Mutating a helical minibinder against an ARM repeat protein

The target was an ARM repeat superfamily protein from rosids.

Target sequence: MHQSVSLLHVKDPLFKRMGASRLARFAIDDQRRMKIVEIGGAQELLNMLGSARDERTQKEALKALSALSKDDSDIVSTIADEAVKALHNGGAISVIKSTPDTFEDAEIGAYKSNLLKRFQDLRYDISS

Starting binder sequence: MSPKEILQEIAVLLMEADEKIDELFQEAIENGDSEAIKRVEYIDDKLVKLAHILAELKEEEEEN

Predicted starting complex, target first:
Amino acid sequence: MHQSVSLLHVKDPLFKRMGASRLARFAIDDQRRMKIVEIGGAQELLNMLGSARDERTQKEALKALSALSKDDSDIVSTIADEAVKALHNGGAISVIKSTPDTFEDAEIGAYKSNLLKRFQDLRYDISS
Amino acid sequence: MSPKEILQEIAVLLMEADEKIDELFQEAIENGDSEAIKRVEYIDDKLVKLAHILAELKEEEEEN
Repeated sequence: MHQSVSLLHVKDPLFKRMGASRLARFAIDDQRRMKIVEIGGAQELLNMLGSARDERTQKEALKALSALSKDDSDIVSTIADEAVKALHNGGAISVIKSTPDTFEDAEIGAYKSNLLKRFQDLRYDISS
Repeated sequence: MSPKEILQEIAVLLMEADEKIDELFQEAIENGDSEAIKRVEYIDDKLVKLAHILAELKEEEEEN
């Protein structure tokens, strides 16, 4: 997983998108999501989203962040809450809200809404 | 074809492989097929390593 996170540092956005795509695929359970957080992947995905200049890169970062924000079930999970807490501590709400919506790609709006709802469900303040 | 154009074509092919891997992964998850997940993850590891090599080559070419 370290090699996928290091792709997010590559200047060319094509490689950033590949790294994010692999992180999203890896993030299938709470332990894997927390592993991504532990190696700095959450902050690097936020950096990718904040620096992105094109819709395709923004969407890929949001997709990976959305996958990282999930939990394994409808039961309470402290591991999943810790991953969302790490995203919040990295400034995720501000970066997500500043990412433009587009009418051509409804998936960006859906990822943003789902992420903000996840923070709201955990009682983080999303109004700012 | 110039070296920059060749490296860019390889990058596009790699991206197409990544998109196909994503499709196969989604099918494996939907089917609960843990063996398919393992196979996809093996290939995905190789593609990530290749992506790093290609990124380094593209950066070197841009410096020249």

All structures and binding effects described here were predicted by computation, and none was measured.

1. The mutation K58R replaced a lysine on the binder's second helix that formed a salt bridge with target Asp12 and lay against target Phe15. Predicted binding was diminished by it, and the starting design was retained. Arg58 kept both contacts, so they did not explain the result. The cause may have lain on the first helix, where, among other shifts, binder Asp18 and Asp22 lost polar links to target Ser21 and Lys63.

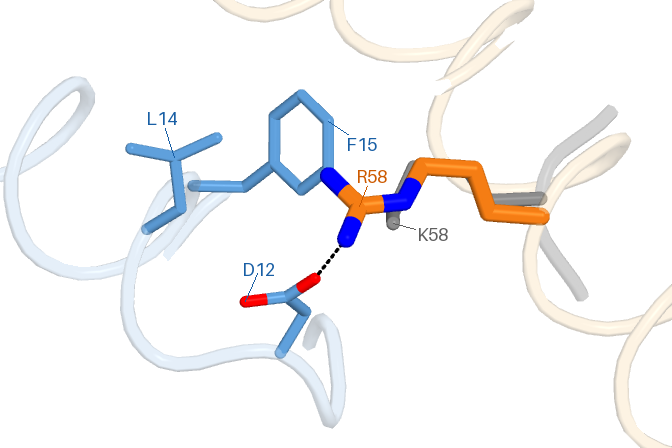
K58R near target Asp12, Leu14 and Phe15, with the old side chain in gray, the new one in orange and target residues in blue. Dashes in these pictures mark polar contacts in a single prediction; the description keeps to bonds found in a majority of the models.

2. D44W replaced a second-helix aspartate that formed salt bridges with target Arg22 and Arg25. For this variant, modelled binding deteriorated, and the mutation was dropped. Trp44 rested against both arginines but could not balance their charge, and binder Asp18 also lost its bridge to target Arg25. An aromatic surface was apparently a poor substitute for a carboxylate here.

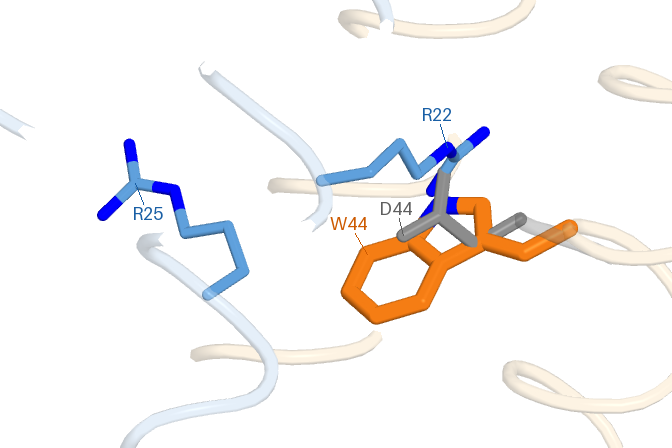
D44W with target Arg22 and Arg25.

3. V48W/H52L changed successive turns of the second helix. Binder Val48 had touched target Gln3 and Arg22, while binder His52 lay against target Gln3, Ser6 and Leu7, hydrogen bonding to the serine and the glutamine's backbone. The pair was predicted to weaken binding greatly and was discarded. Trp48 met target Leu7 and Arg22, and Leu52 met target Gln3 and Leu7 without hydrogen bonds. The bulky indole or the branched leucine may have fitted poorly, but their effects were not separated.

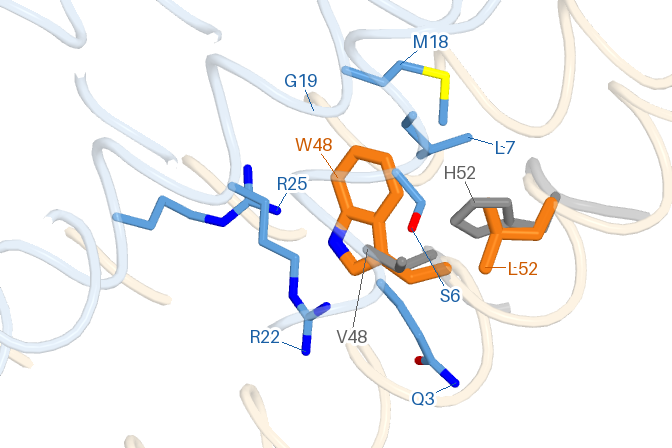
V48W/H52L with target Gln3, Ser6, Leu7, Met18, Gly19, Arg22 and Arg25.

4. D22N altered a first-helix aspartate that paired with target Arg25 and Lys63. Computed binding was reduced by the change, so the aspartate stayed. Asn22 still touched target Arg25, but both salt bridges disappeared, as did the hydrogen bond from binder Asp18 to target Ser21. Because asparagine is close to aspartate in size, the missing charge was the likely cause.

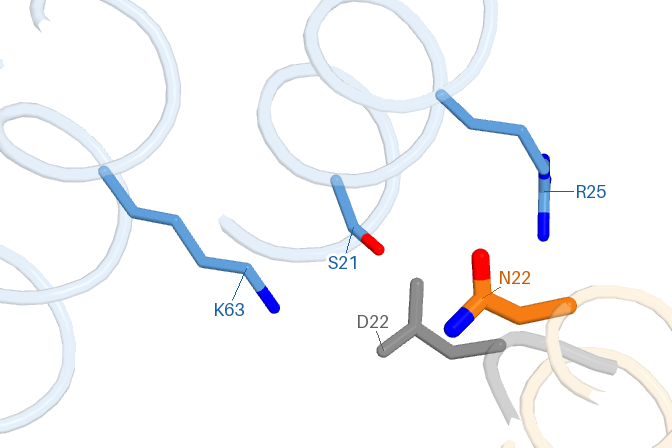
D22N with target Ser21, Arg25 and Lys63.

5. L54V shortened a second-helix side chain that lay against target Phe15. For this variant, predicted binding improved, and it became the best design so far. Val54 kept the contact, and binder Ala11 now reached the same ring from the first helix. The smaller side chain may have let the ring settle more closely against both helices.

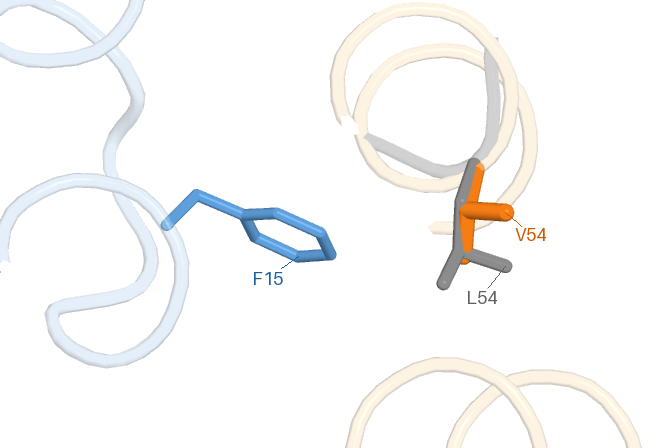
L54V with target Phe15.

6. M15I replaced a first-helix methionine that touched target Leu14 and Arg56. It was predicted to weaken binding severely and was not kept. Ile15 touched target Met18 instead. Although some contacts formed elsewhere, binder Ala11, Leu14 and Asp18 lost their respective links to target Leu14, Met18 and Ser21. Isoleucine, which branches near the backbone, probably lacked the necessary reach and disturbed the seating of this helix.

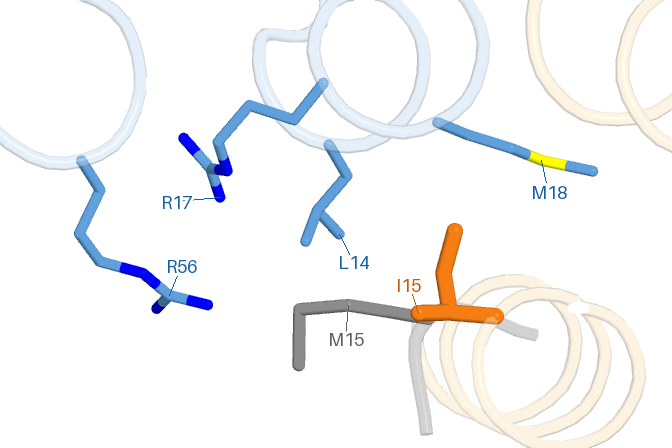
M15I with target Leu14, Arg17, Met18 and Arg56.

7. M15E/A55F changed the same methionine, beside target Leu14 and Arg56, along with a second-helix alanine that touched target Val10 and Phe15. Modelled binding was enhanced by the pair, which joined L54V in the best design so far. Glu15 lay along target Leu14 and Met18 and formed salt bridges with target Arg17 and Arg56. Phe55 kept the alanine's partners, while binder Lys58 lost its bridge to target Asp12. Both the new charge pairing and the larger nonpolar surface could have helped, but neither mutation was tested alone.

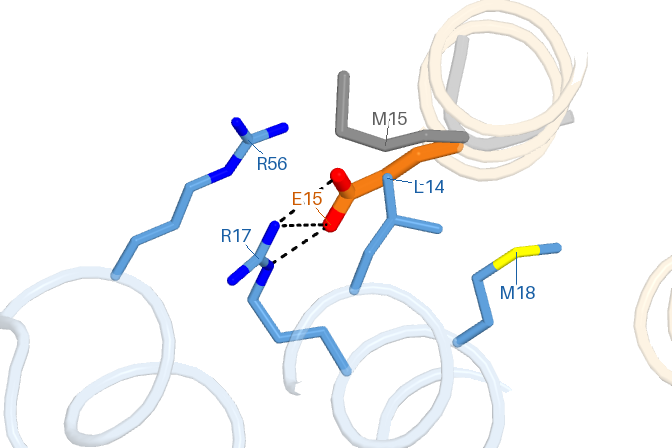
M15E with target Leu14, Arg17, Met18 and Arg56.

8. D18L removed a first-helix carboxylate that hydrogen bonded to target Ser21 and paired with target Arg25. For this variant, computed binding deteriorated sharply, and the aspartate was retained. Leu18 touched target Met18 and Arg22 but made neither polar interaction, and binder Leu14, Asp22 and Phe25 each lost a partner. The new packing, even with an added bridge from binder Asp22 to target Arg22, seemed unable to replace a polar anchor.

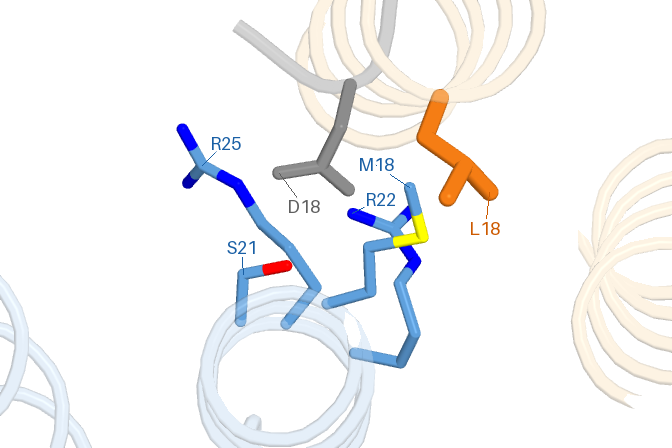
D18L with target Met18, Ser21, Arg22 and Arg25.

9. D18L/D22S removed both first-helix aspartates that paired with target Arg25, which between them also engaged target Ser21 and Lys63. The combination was predicted to weaken binding greatly and was set aside. Leu18 touched only target Met18, and Ser22 lay against target Arg25 with no charge to offer. Since D18L had been very costly alone, it probably explained much of the loss, leaving the serine's share uncertain.

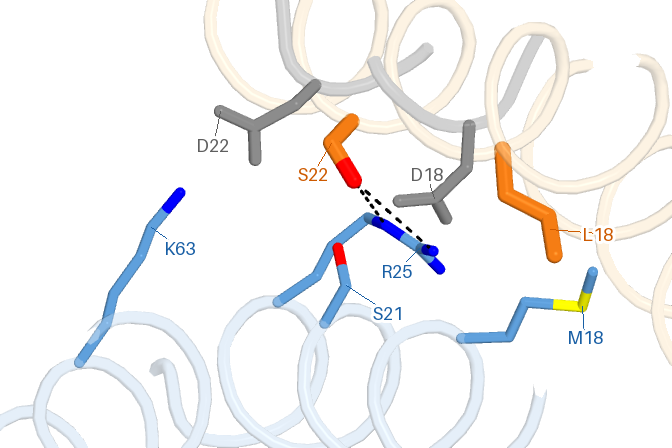
D18L/D22S with target Met18, Ser21, Arg25 and Lys63.

10. H52M replaced the histidine that hydrogen bonded to target Gln3 and Ser6 and touched target Leu7. Predicted binding was essentially unaffected by it, and the best design so far stood. Met52 kept only the contact with target Leu7. The hydrogen bonds therefore seemed to give little net benefit, as can happen when water is an equally good partner, and their loss alone was unlikely to explain trial 3.

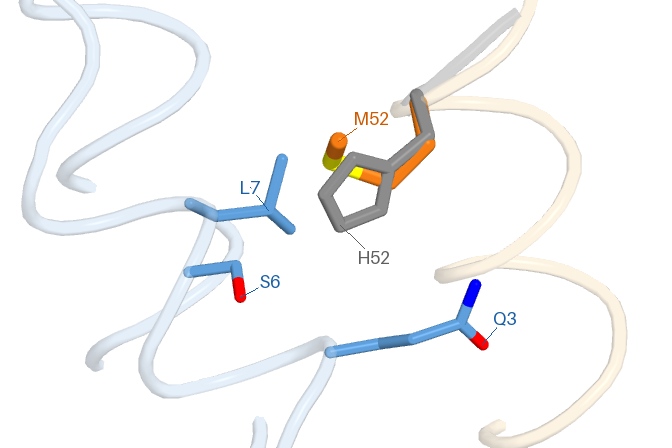
H52M with target Gln3, Ser6 and Leu7.

11. D18L/A51V again removed the aspartate that engaged target Ser21 and Arg25, and enlarged a second-helix alanine lying among target Leu7, Phe15 and Met18. For this variant, modelled binding declined, and neither mutation was kept. Leu18 met target Met18 and Arg22, while Val51 retained target Phe15 and Met18. Among other shifts, binder Gln8 gained a hydrogen bond to target Asp12, and binder Glu41 lost its bridge to target Arg32. The missing carboxylate was again the likely burden, although the contacts did not clearly explain why the loss was milder than with D18L alone.

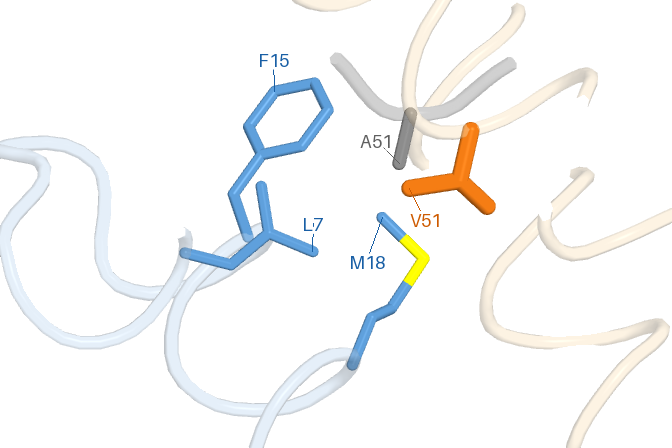
A51V with target Leu7, Phe15 and Met18.

12. D44I put a branched hydrocarbon in place of the aspartate that bridged target Arg22 and Arg25. It was predicted to weaken binding drastically and was rejected. The binder could not be placed reliably on the target, so no new contacts could be assigned. Together with D44W, the result suggested that these arginines needed a negative partner at binder position 44.

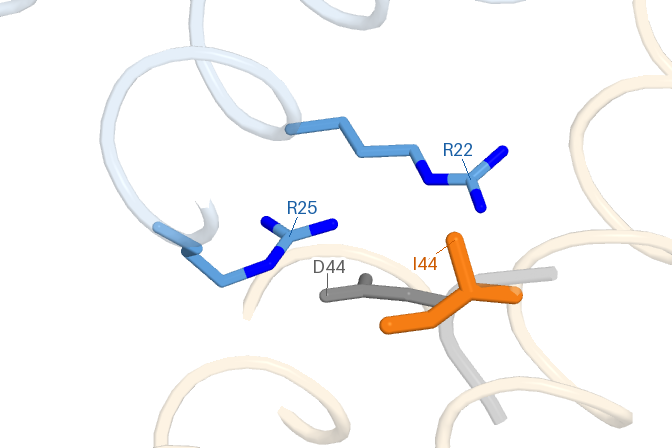
D44I with target Arg22 and Arg25.

13. A51V, now alone, enlarged the alanine that touched target Leu7, Phe15 and Met18. Computed binding was little affected, and the alanine stayed. Val51 kept all of these partners, but binder Asp44 lost its bridge to target Arg22, and binder His52 and Val54 lost packing against target Ser6 and Phe15, respectively. Any benefit of the added bulk may have been offset by these losses.

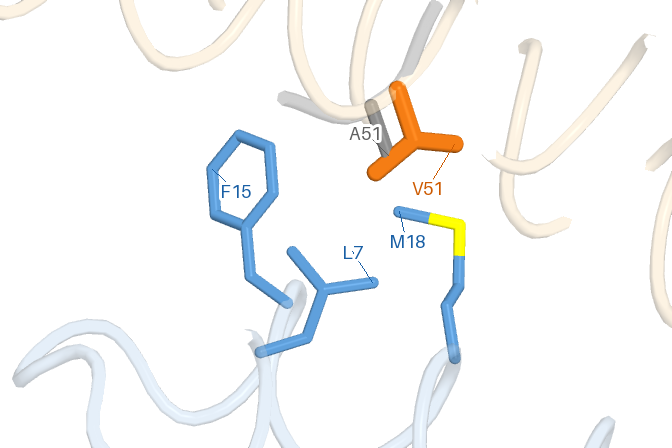
A51V with target Leu7, Phe15 and Met18.

14. N31D introduced a negative charge at a first-helix position that made no lasting contact with the target. For this variant, predicted binding remained about the same, and the mutation was not adopted. Asp31 found no steady partner either. Extra negative charge apparently offered little unless it faced a basic side chain.

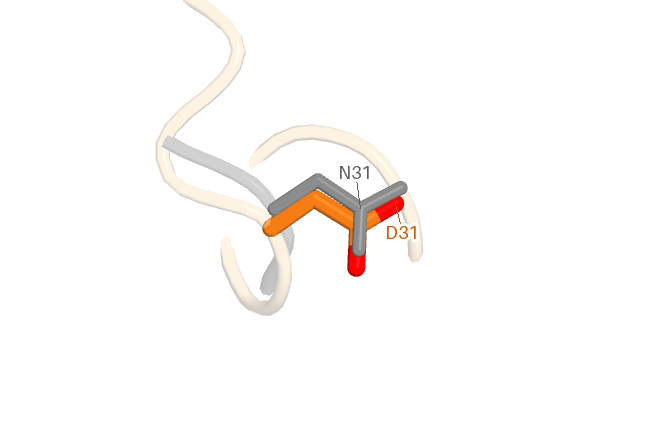
N31D, with no target residue near enough to be drawn.

15. K58G removed the lysine side chain that, by this stage, only leaned on target Phe15. It was predicted to leave binding roughly unchanged, and the lysine was retained. Gly58 had no persistent contact with the target. The lysine's packing thus seemed dispensable, perhaps because binder Val54 and Phe55 already covered the same ring.

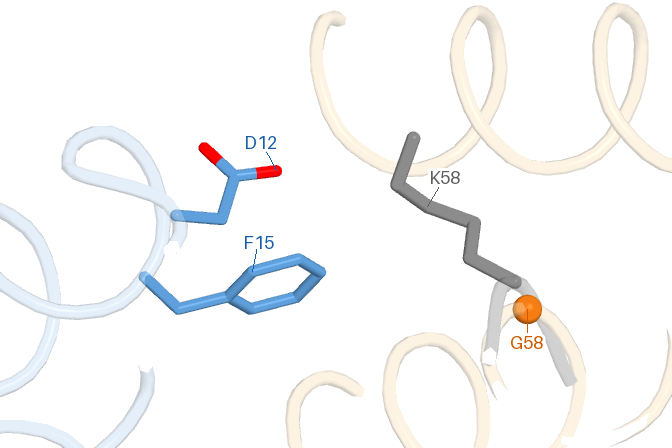
K58G with target Asp12 and Phe15.

16. E15F/F25Y changed two first-helix residues. Binder Glu15 had paired with target Arg17 and Arg56 and touched target Leu14 and Met18, while binder Phe25 lay against target Arg25 and Ile28. Modelled binding was greatly diminished by the pair, which was discarded. No trustworthy arrangement of the complex emerged. Loss of the glutamate's salt bridges and a poorly fitting ring in its place were plausible causes, but a penalty from the tyrosine hydroxyl could not be excluded.

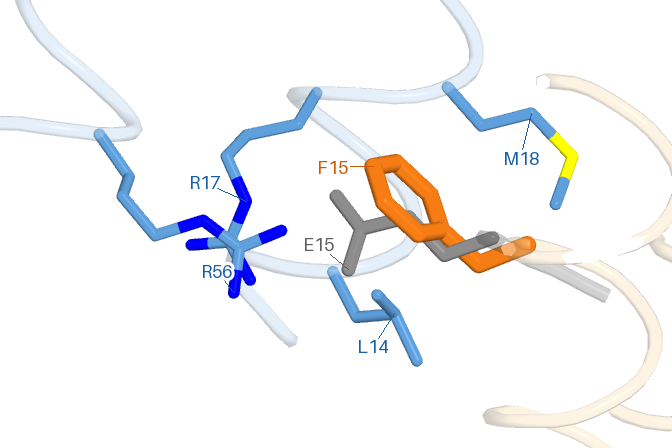
E15F with target Leu14, Arg17, Met18 and Arg56.

17. V48F/H52M replaced the valine beside target Gln3 and Arg22 and the histidine beside target Gln3, Ser6 and Leu7. For this variant, computed binding persisted nearly unchanged, and the pair was not carried forward. Phe48 added target Ser4 and Leu7 to the valine's partners, and Met52 touched only target Leu7. Binder Phe55 also reached that leucine, but binder Ala51 and Val54 lost packing, so gains and losses may have cancelled. The site appeared to tolerate a phenyl ring, at least alongside a flexible methionine.

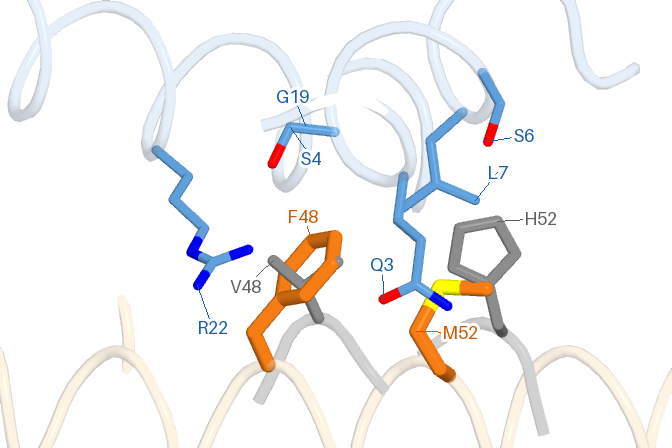
V48F/H52M with target Gln3, Ser4, Ser6, Leu7, Gly19 and Arg22.

The best design overall was the M15E/L54V/A55F variant from trial 7. It was predicted to bind far better than the starting design, and its interface was modelled with confidence.

Final binder sequence: MSPKEILQEIAVLLEEADEKIDELFQEAIENGDSEAIKRVEYIDDKLVKLAHIVFELKEEEEEN

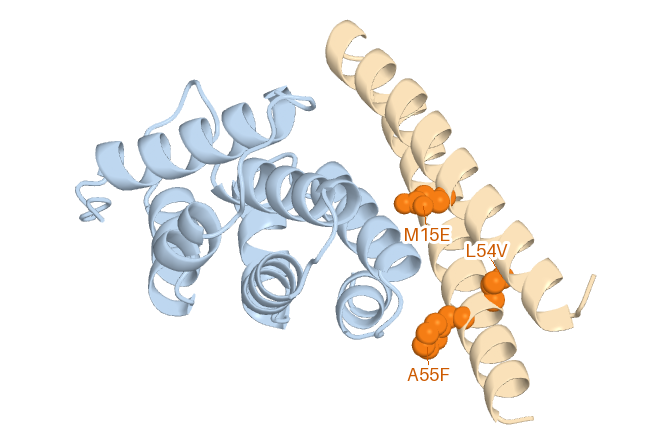
The whole final complex, with the target in pale blue, the binder in pale orange and the side chains that differ from the start as orange spheres.

The predictions for this target favored, above all, acidic side chains placed directly against its basic surface. Binder Asp18 engaged target Ser21 and Arg25, binder Asp22 paired with target Arg25 and Lys63, and binder Asp44 paired with target Arg22 and Arg25. Every variant that removed one of these charges was predicted to bind less well. At binder position 15, the favored design carried glutamate, long enough to lie along target Leu14 and Met18 and reach target Arg17 and Arg56, although its benefit was seen only together with Phe55. Binder Glu19 and Glu41 made further bridges, to target Arg56 and Arg32, but were never varied.

Around target Leu7, Val10 and Phe15, the predictions favored fitted nonpolar packing from the binder: alanine or valine at 51, valine rather than leucine at 54, and phenylalanine at 55 in company with Glu15. The binder tolerated Asp31, Gly58 and Met52, the last with or without Phe48, but showed no predicted gain from them. The changes to avoid were hydrophobic residues at binder positions 18 and 44, loss of the charge at 22, isoleucine at 15, arginine at 58, and the pairs V48W/H52L and E15F/F25Y.